A binder for this face of dCMP deaminase had to solve two chemical problems at once. Part of the surface was greasy, with methionine, phenylalanine, leucine and tryptophan side chains exposed on helices. Close around them lay arginines, lysines, glutamates, aspartates and histidines, on the helices and on neighboring loops. A good partner had to cover the grease without burying a charge that had nothing to pair with. The binder here was a nanobody, a single antibody domain that reaches its target mainly through three loops, CDR1, CDR2 and CDR3. Nothing was tested at the bench: the structures, and every effect on binding described below, came from a model's predictions.

Target, dCMP deaminase (possibly one domain of it): MSIRTSSKSLVSIATFKENNMCESCYHGPIPPTTEVKEETGGNRIVIKAGMIQEAFVPNEGLYAILDPLAKYKKNAETYLKVANQFAQLSKYDGTKVGCVIVKEGNMISHGINGYPKAVNDHIVNQMSREDRLDLAIHAEENALLKLMETGQKPAGSVAYVTHHPCIKCAARLYTAGIYVVVMPKQDEMFMEAWIRPKLEIYERLNMMHFIELDWKL

Starting nanobody: QVQLVESGGGLVQAGGSLRLSCAASGFTVSKLFMAWYRQAPGKEREWVAAISTGGGTTRYADSVKGRFTISRDNAKNTVYLQMNSLKPEDTAVYYCNVVEIYQDRIEEQYWGQGTQVTVSA

Residues were numbered sequentially along each chain as shown. In the starting model, CDR3 did most of the work. Its Asp104 sat in a polar pocket near the target's Cys166, Ile167, Trp194 and Lys198, and its Arg105 formed a salt bridge with the target's Glu140. Phe33 of CDR1 and Ile101 of CDR3 covered greasier ground around the target's Phe190, Ala193 and Trp194. The starting design was the first running best, and each mutant was built on the running best of its moment.

The first mutant was F33V/D104I. Phe33 had rested against Ala193 and Trp194 of the target. Asp104 had formed a salt bridge with Lys198, hydrogen-bonded to Trp194 and to the backbone of Ile167, and touched Cys166. The double mutant was predicted to bind much more weakly, and the running best stayed the starting design. The model gave no trustworthy placement for the new side chains, so their contacts could not be compared. Isoleucine has no charge to offer a lysine, which probably hurt, but the pair could not be separated.

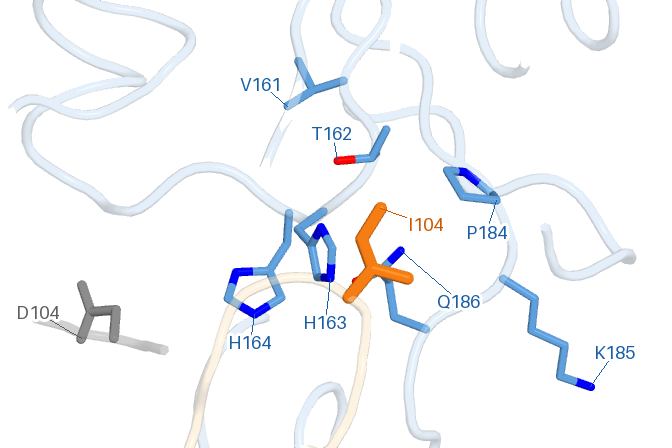
D104I, with the old side chain in gray, the new one in orange and target residues including His163, His164 and Lys185 in blue, the variant laid onto the earlier design's pose. In every panel, a dashed line is a polar contact in that particular model; a bond that most other predictions lack is treated as absent in the text.

The second mutant, F33V/D104G, paired the same CDR1 change with a glycine at 104, where aspartate had held its salt bridge and hydrogen bonds. It was predicted to bind more weakly, and was not kept. Again the model did not settle on a reliable pose. Glycine has no side chain with which to replace any of aspartate's contacts, a likely part of the loss, though F33V may have shared in it.

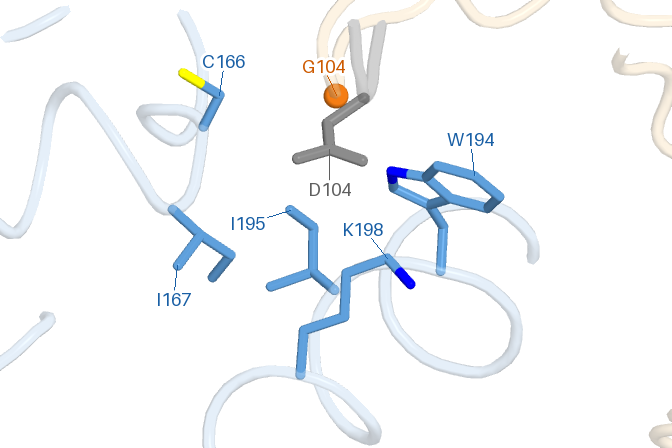
D104G beside the target's Cys166, Ile167, Trp194, Ile195 and Lys198.

Next came a single change in CDR3, I101T. Ile101 had lain against the target's Phe190 and Trp194. The model predicted essentially unchanged binding, so the running best stayed as it was. Thr101 still touched Phe190 but no longer Trp194. Nearby, the binder's Phe33 reached Phe190 and Ser52 reached Trp194, while Trp47 let go of Glu188. These neighbors may have made up for the smaller, more polar side chain.

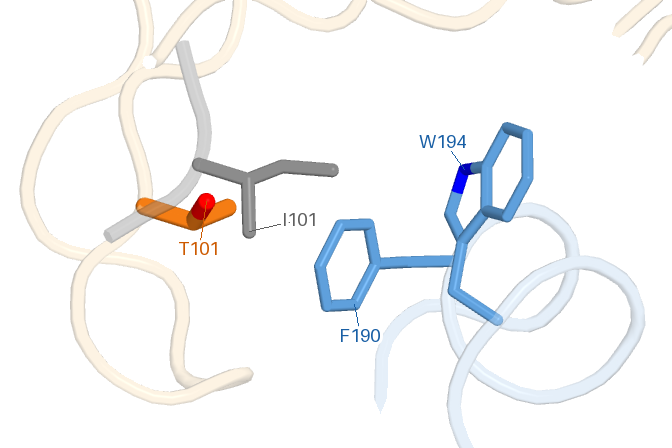
I101T facing the target's Phe190 and Trp194.

D104F/E107D changed two CDR3 acids. Asp104 had its pocket contacts as before, and Glu107 had hydrogen-bonded to the target's Tyr92 and rested on Leu133. This mutant was predicted to bind much more weakly and was dropped, with no dependable pose to inspect. Phenylalanine is bulky and uncharged, a plausible poor match for a place beside Lys198, but the shortened acid at 107 could have contributed too.

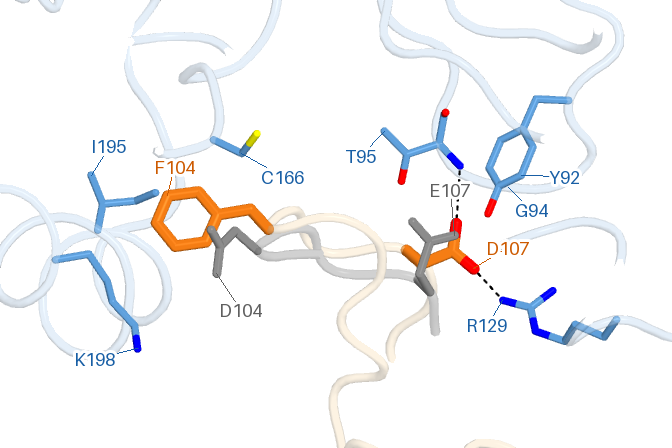
D104F and E107D near the target's Tyr92, Thr95, Arg129, Cys166 and Lys198.

S52I/I101V joined CDR2 to CDR3. Ser52 had made no steady contact with the target, and Ile101 had covered Phe190 and Trp194. The mutant was predicted to bind more tightly, and it became the running best. Ile52 now lay against Trp194, while Val101 kept both of its predecessor's contacts. Phe33 also reached Phe190 and Arg105 reached His138, although Glu108 lost its salt bridge with Arg129. The added greasy contact with Trp194 was a reasonable explanation, but the two changes were never tried apart.

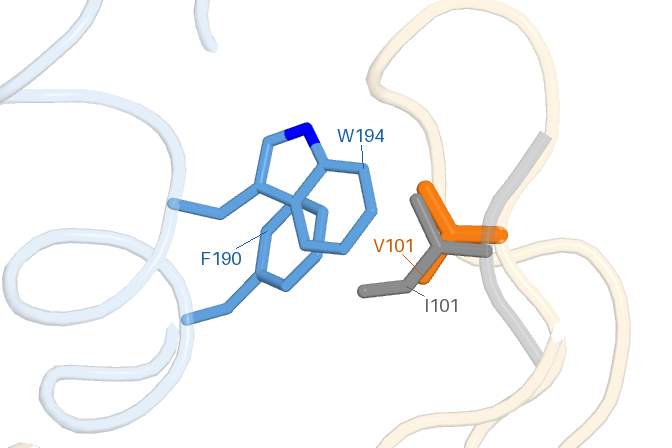
I101V facing the target's Phe190 and Trp194.

I106L/E108V followed, also in CDR3. Ile106 had made a hydrogen bond through its own backbone to Thr95 of the target, with its side chain against Phe190. Glu108 by now had only marginal contact with Arg129. Predicted binding was about the same, and the change was not carried forward. Leu106 kept both contacts, and Val108 was as marginal as the glutamate had been. Elsewhere, Glu107 gained a hydrogen bond to the backbone of Thr95 and Asp104 lost its salt bridge with Lys198. With the old contacts at both changed positions largely intact, a level result was unsurprising.

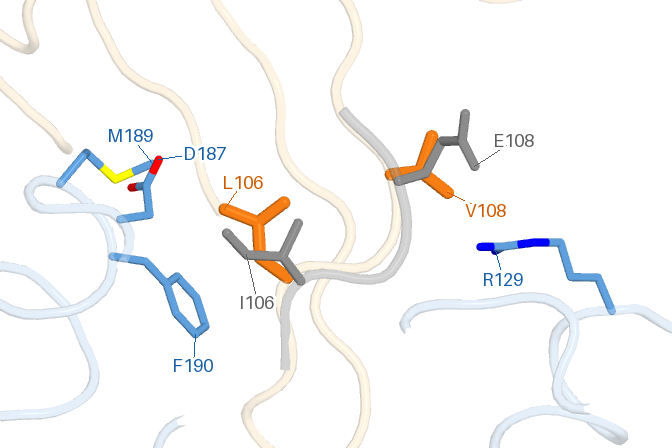
I106L and E108V near the target's Arg129, Asp187, Met189 and Phe190.

The next mutant was E100D/D104W. In the running best, Glu100 formed a salt bridge with Arg129, while Asp104 held its salt bridge with Lys198 and its hydrogen bonds to Trp194 and the backbone of Ile167. Predicted binding was much weaker, and the mutant was set aside. No confident placement emerged. Tryptophan is far larger than aspartate and carries no charge, which probably counted against it, though E100D also altered an ionic contact.

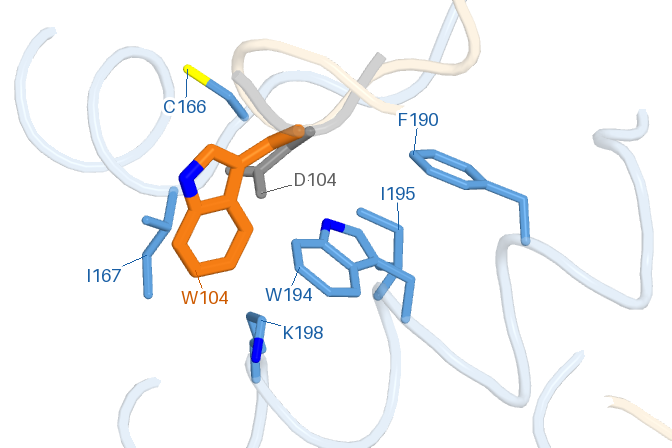
D104W beside the target's Cys166, Ile167, Phe190, Trp194 and Lys198.

Y102W/D104N made a subtler swap at 104, since asparagine is close to aspartate in size. Tyr102 had covered Leu133 and Asp134 of the target and hydrogen-bonded to Asp134. Asp104 had its usual polar contacts. This mutant too was predicted to bind much more weakly, leaving the running best in place, and its pose was unreliable. Asparagine lacks the negative charge that had paired with Lys198, a possible reason, but the larger ring at 102 could not be ruled out.

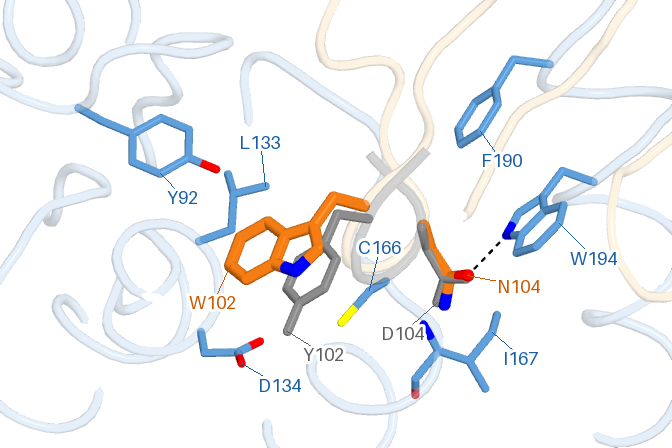
Y102W and D104N near the target's Leu133, Asp134, Cys166, Ile167 and Trp194.

K31T/V99A changed two residues at the edge of the contact. Lys31 in CDR1 had no steady contact with the target, and Val99 in CDR3 only grazed Met189. The mutant was predicted to bind more tightly and became the running best. Thr31 made slight contact with Trp194, Ala99 made none that lasted, and Glu107 hydrogen-bonded to the backbone of Thr95. These modest shifts did not really explain the gain, and neither change could be credited alone.

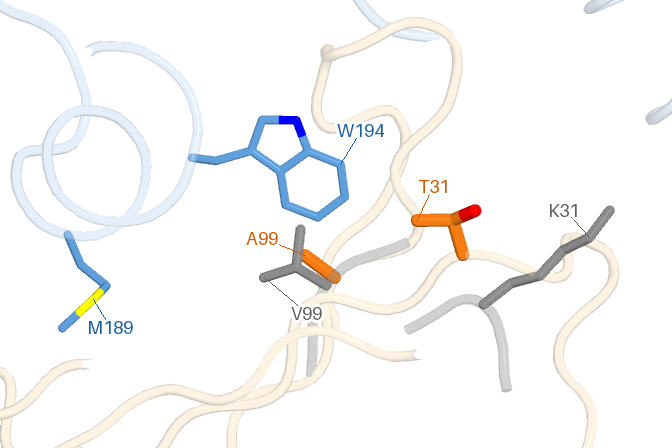
K31T and V99A near the target's Met189 and Trp194.

F33H/E108V came next. Phe33 now touched Met189, Phe190, Ala193 and Trp194 of the target, while Glu108 still only skimmed Arg129. The model predicted much weaker binding, and the running best did not change. His33 kept only Trp194, and Val108 was as peripheral as before. Tyr37 gained a hydrogen bond to Asp187 and Asp104 touched Lys198, but Thr28 lost its hydrogen bond to Arg129, Tyr102 its contact with Asp134, and Glu107 its bond to the Thr95 backbone. Histidine is more polar than phenylalanine, so it was probably a poorer cover for this greasy patch.

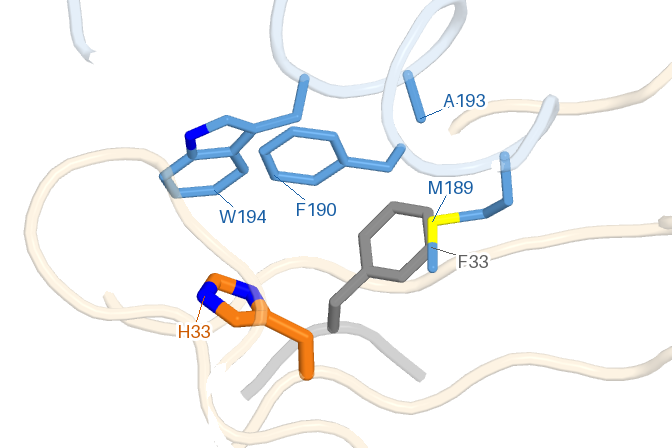
F33H against the target's Met189, Phe190, Ala193 and Trp194.

I52Y/Y102N changed a CDR2 residue resting on Trp194 and a CDR3 residue that touched Leu133 and Asp134 and hydrogen-bonded to Asp134. Predicted binding barely moved, and the mutant was not adopted. Tyr52 still covered Trp194, and Asn102 kept Leu133 and the hydrogen bond. Arg59 gained a hydrogen bond to the backbone of Ala193, Gln103 touched His138 and Asp104 touched Lys198, while Val101 lost Trp194. Both new side chains could preserve the main contacts, which may be why little changed overall.

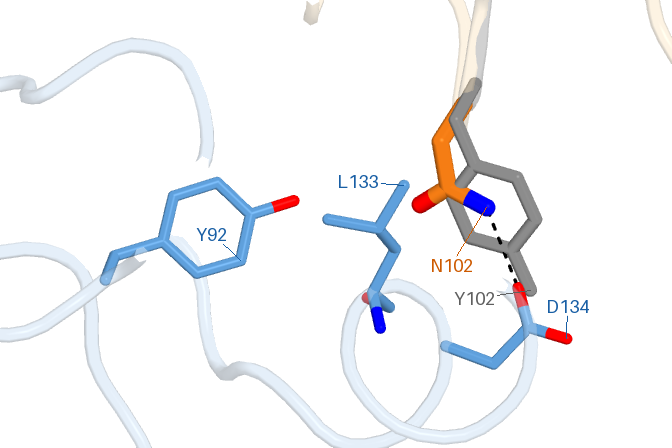
Y102N near the target's Tyr92, Leu133 and Asp134.

D104Y tested position 104 on its own. Asp104 had its salt bridge with Lys198, hydrogen bonds to Trp194 and the Ile167 backbone, and contact with Cys166. The mutant was predicted to bind much more weakly and was discarded, once more without a pose worth interpreting. Here no second change clouded the result. Tyrosine can hydrogen-bond, but it is bulky and normally uncharged, so it probably could not replace a small acid beside a lysine.

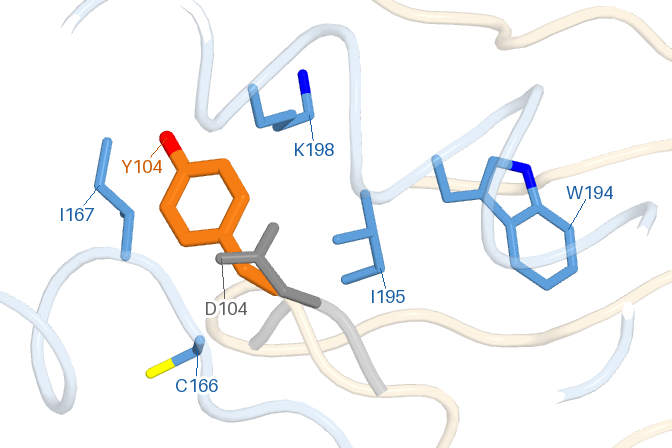
D104Y beside the target's Cys166, Ile167, Trp194, Ile195 and Lys198.

I52V/G55S stayed within CDR2. Ile52 lay against Trp194, and Gly55 had no steady contact with the target. The predicted binding was effectively level, so neither change was carried forward. Val52 still covered Trp194, and Ser55 remained without contact. Valine is only slightly smaller than isoleucine and just as greasy, consistent with the small effect.

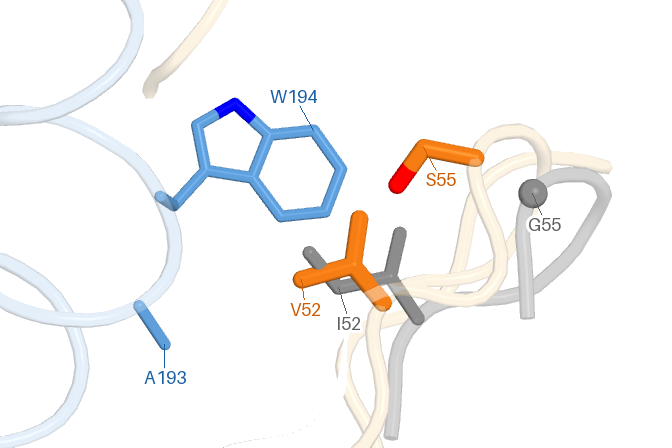
I52V and G55S near the target's Ala193 and Trp194.

F33I returned to the greasy patch in CDR1, where Phe33 touched Met189, Phe190, Ala193 and Trp194. The mutant was predicted to bind more tightly and became the running best. Ile33 kept all of those contacts except Ala193, and the binder's Trp47 gained Glu188 and Glu192. Against that, Asp104 lost its salt bridge with Lys198 and Glu107 its hydrogen bond to the Thr95 backbone. Isoleucine stayed greasy while taking less room than phenylalanine, which may have let the surroundings fit better.

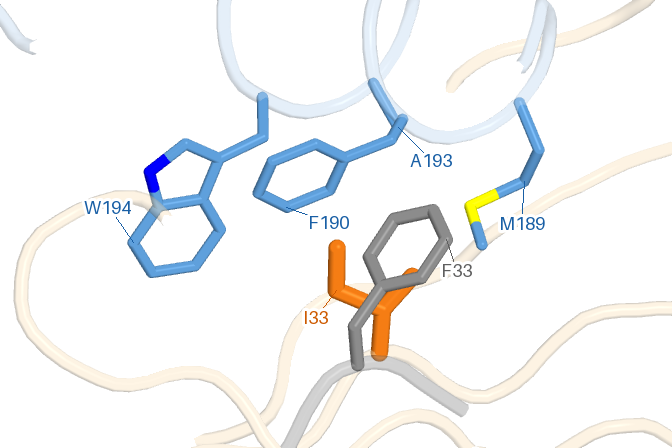
F33I against the target's Met189, Phe190, Ala193 and Trp194.

V29L/G55S combined a CDR1 change with the CDR2 serine seen earlier. Val29 had only brushed Arg129, and Gly55 had no steady contact. This mutant was predicted to bind more tightly, and it replaced the running best. Leu29 settled against Arg129, Glu130 and Leu133, while Ser55 still touched nothing steadily. Tyr102 also gained contact with Glu130 and a hydrogen bond to its backbone, and Glu107 regained its bond to the Thr95 backbone. The contacts pointed to the longer leucine as the likelier source of the gain, though the pair was not separated.

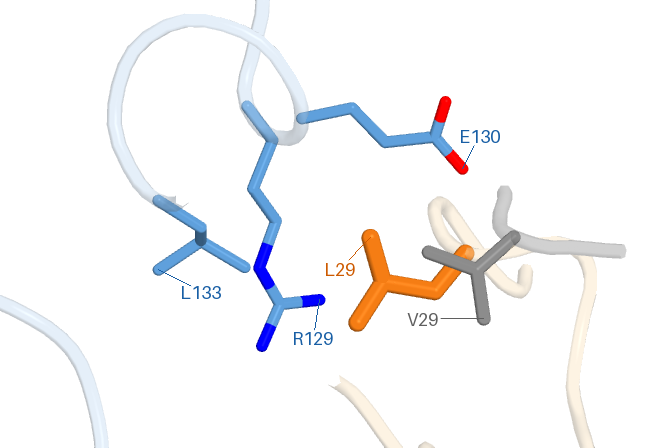
V29L near the target's Arg129, Glu130 and Leu133.

I106L was then tried alone. Ile106 made its backbone hydrogen bond to Thr95 and rested on Phe190. The mutant was predicted to bind more weakly and was not kept. Leu106 preserved both contacts and added Asp187, but Gln103 lost its hydrogen bond to His138. That loss may have contributed, yet the contacts did not fully explain the result, especially as the same change, paired with E108V in an earlier background, had made little difference.

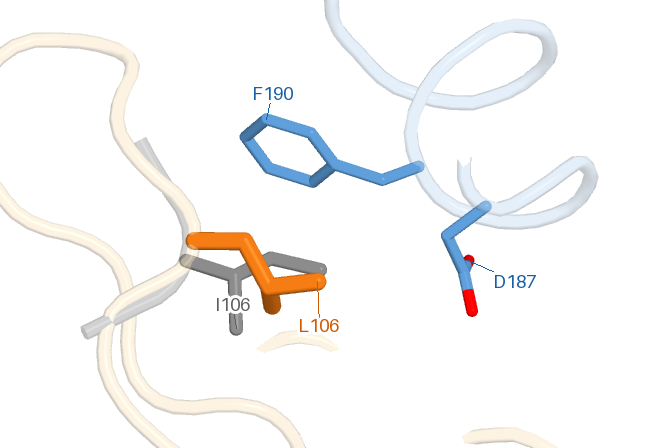
I106L near the target's Asp187 and Phe190.

The overall best was therefore the V29L/G55S mutant, which also carried K31T, F33I, S52I, V99A and I101V. It was predicted to bind much more tightly than the starting design.

Final nanobody: QVQLVESGGGLVQAGGSLRLSCAASGFTLSTLIMAWYRQAPGKEREWVAAIITGSGTTRYADSVKGRFTISRDNAKNTVYLQMNSLKPEDTAVYYCNVAEVYQDRIEEQYWGQGTQVTVSA

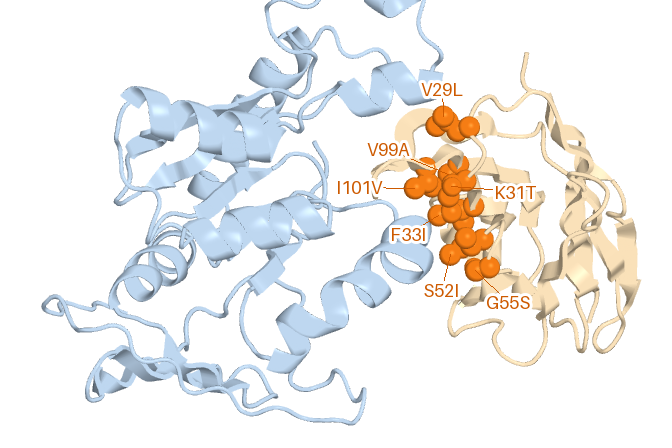
The whole final complex, with the target in pale blue, the binder in pale orange and the side chains that differ from the start as orange spheres.

Taken together, the predictions favored a binder that matched each part of the site with its own chemistry. Around the target's Met189, Phe190 and Trp194, they favored greasy side chains of moderate size: isoleucine at 33, isoleucine or valine at 52, and valine at 101. Tyrosine at 52 and threonine at 101 also looked tolerable, the former only alongside another change. Histidine at 33 looked like one to avoid, although it was tried only with E108V. Leucine at 29 appeared useful beside Arg129, Glu130 and Leu133, with some doubt because G55S came with it.

Position 104 called for aspartate, a small acid near Lys198 that could also hydrogen-bond to Trp194 and the Ile167 backbone. All six replacements were predicted to weaken binding, and tyrosine did so alone, so bulky or uncharged side chains there were best avoided. At 106, isoleucine remained the safer choice over leucine. Tyrosine at 102 served Glu130, Leu133 and Asp134 well, but asparagine was tolerated in one pairing, so it was not shown to be essential. Arg105, which bridged to Glu140, and Glu100, which bridged to Arg129, looked worth keeping for their charge, though Arg105 was never varied and Glu100 never varied alone.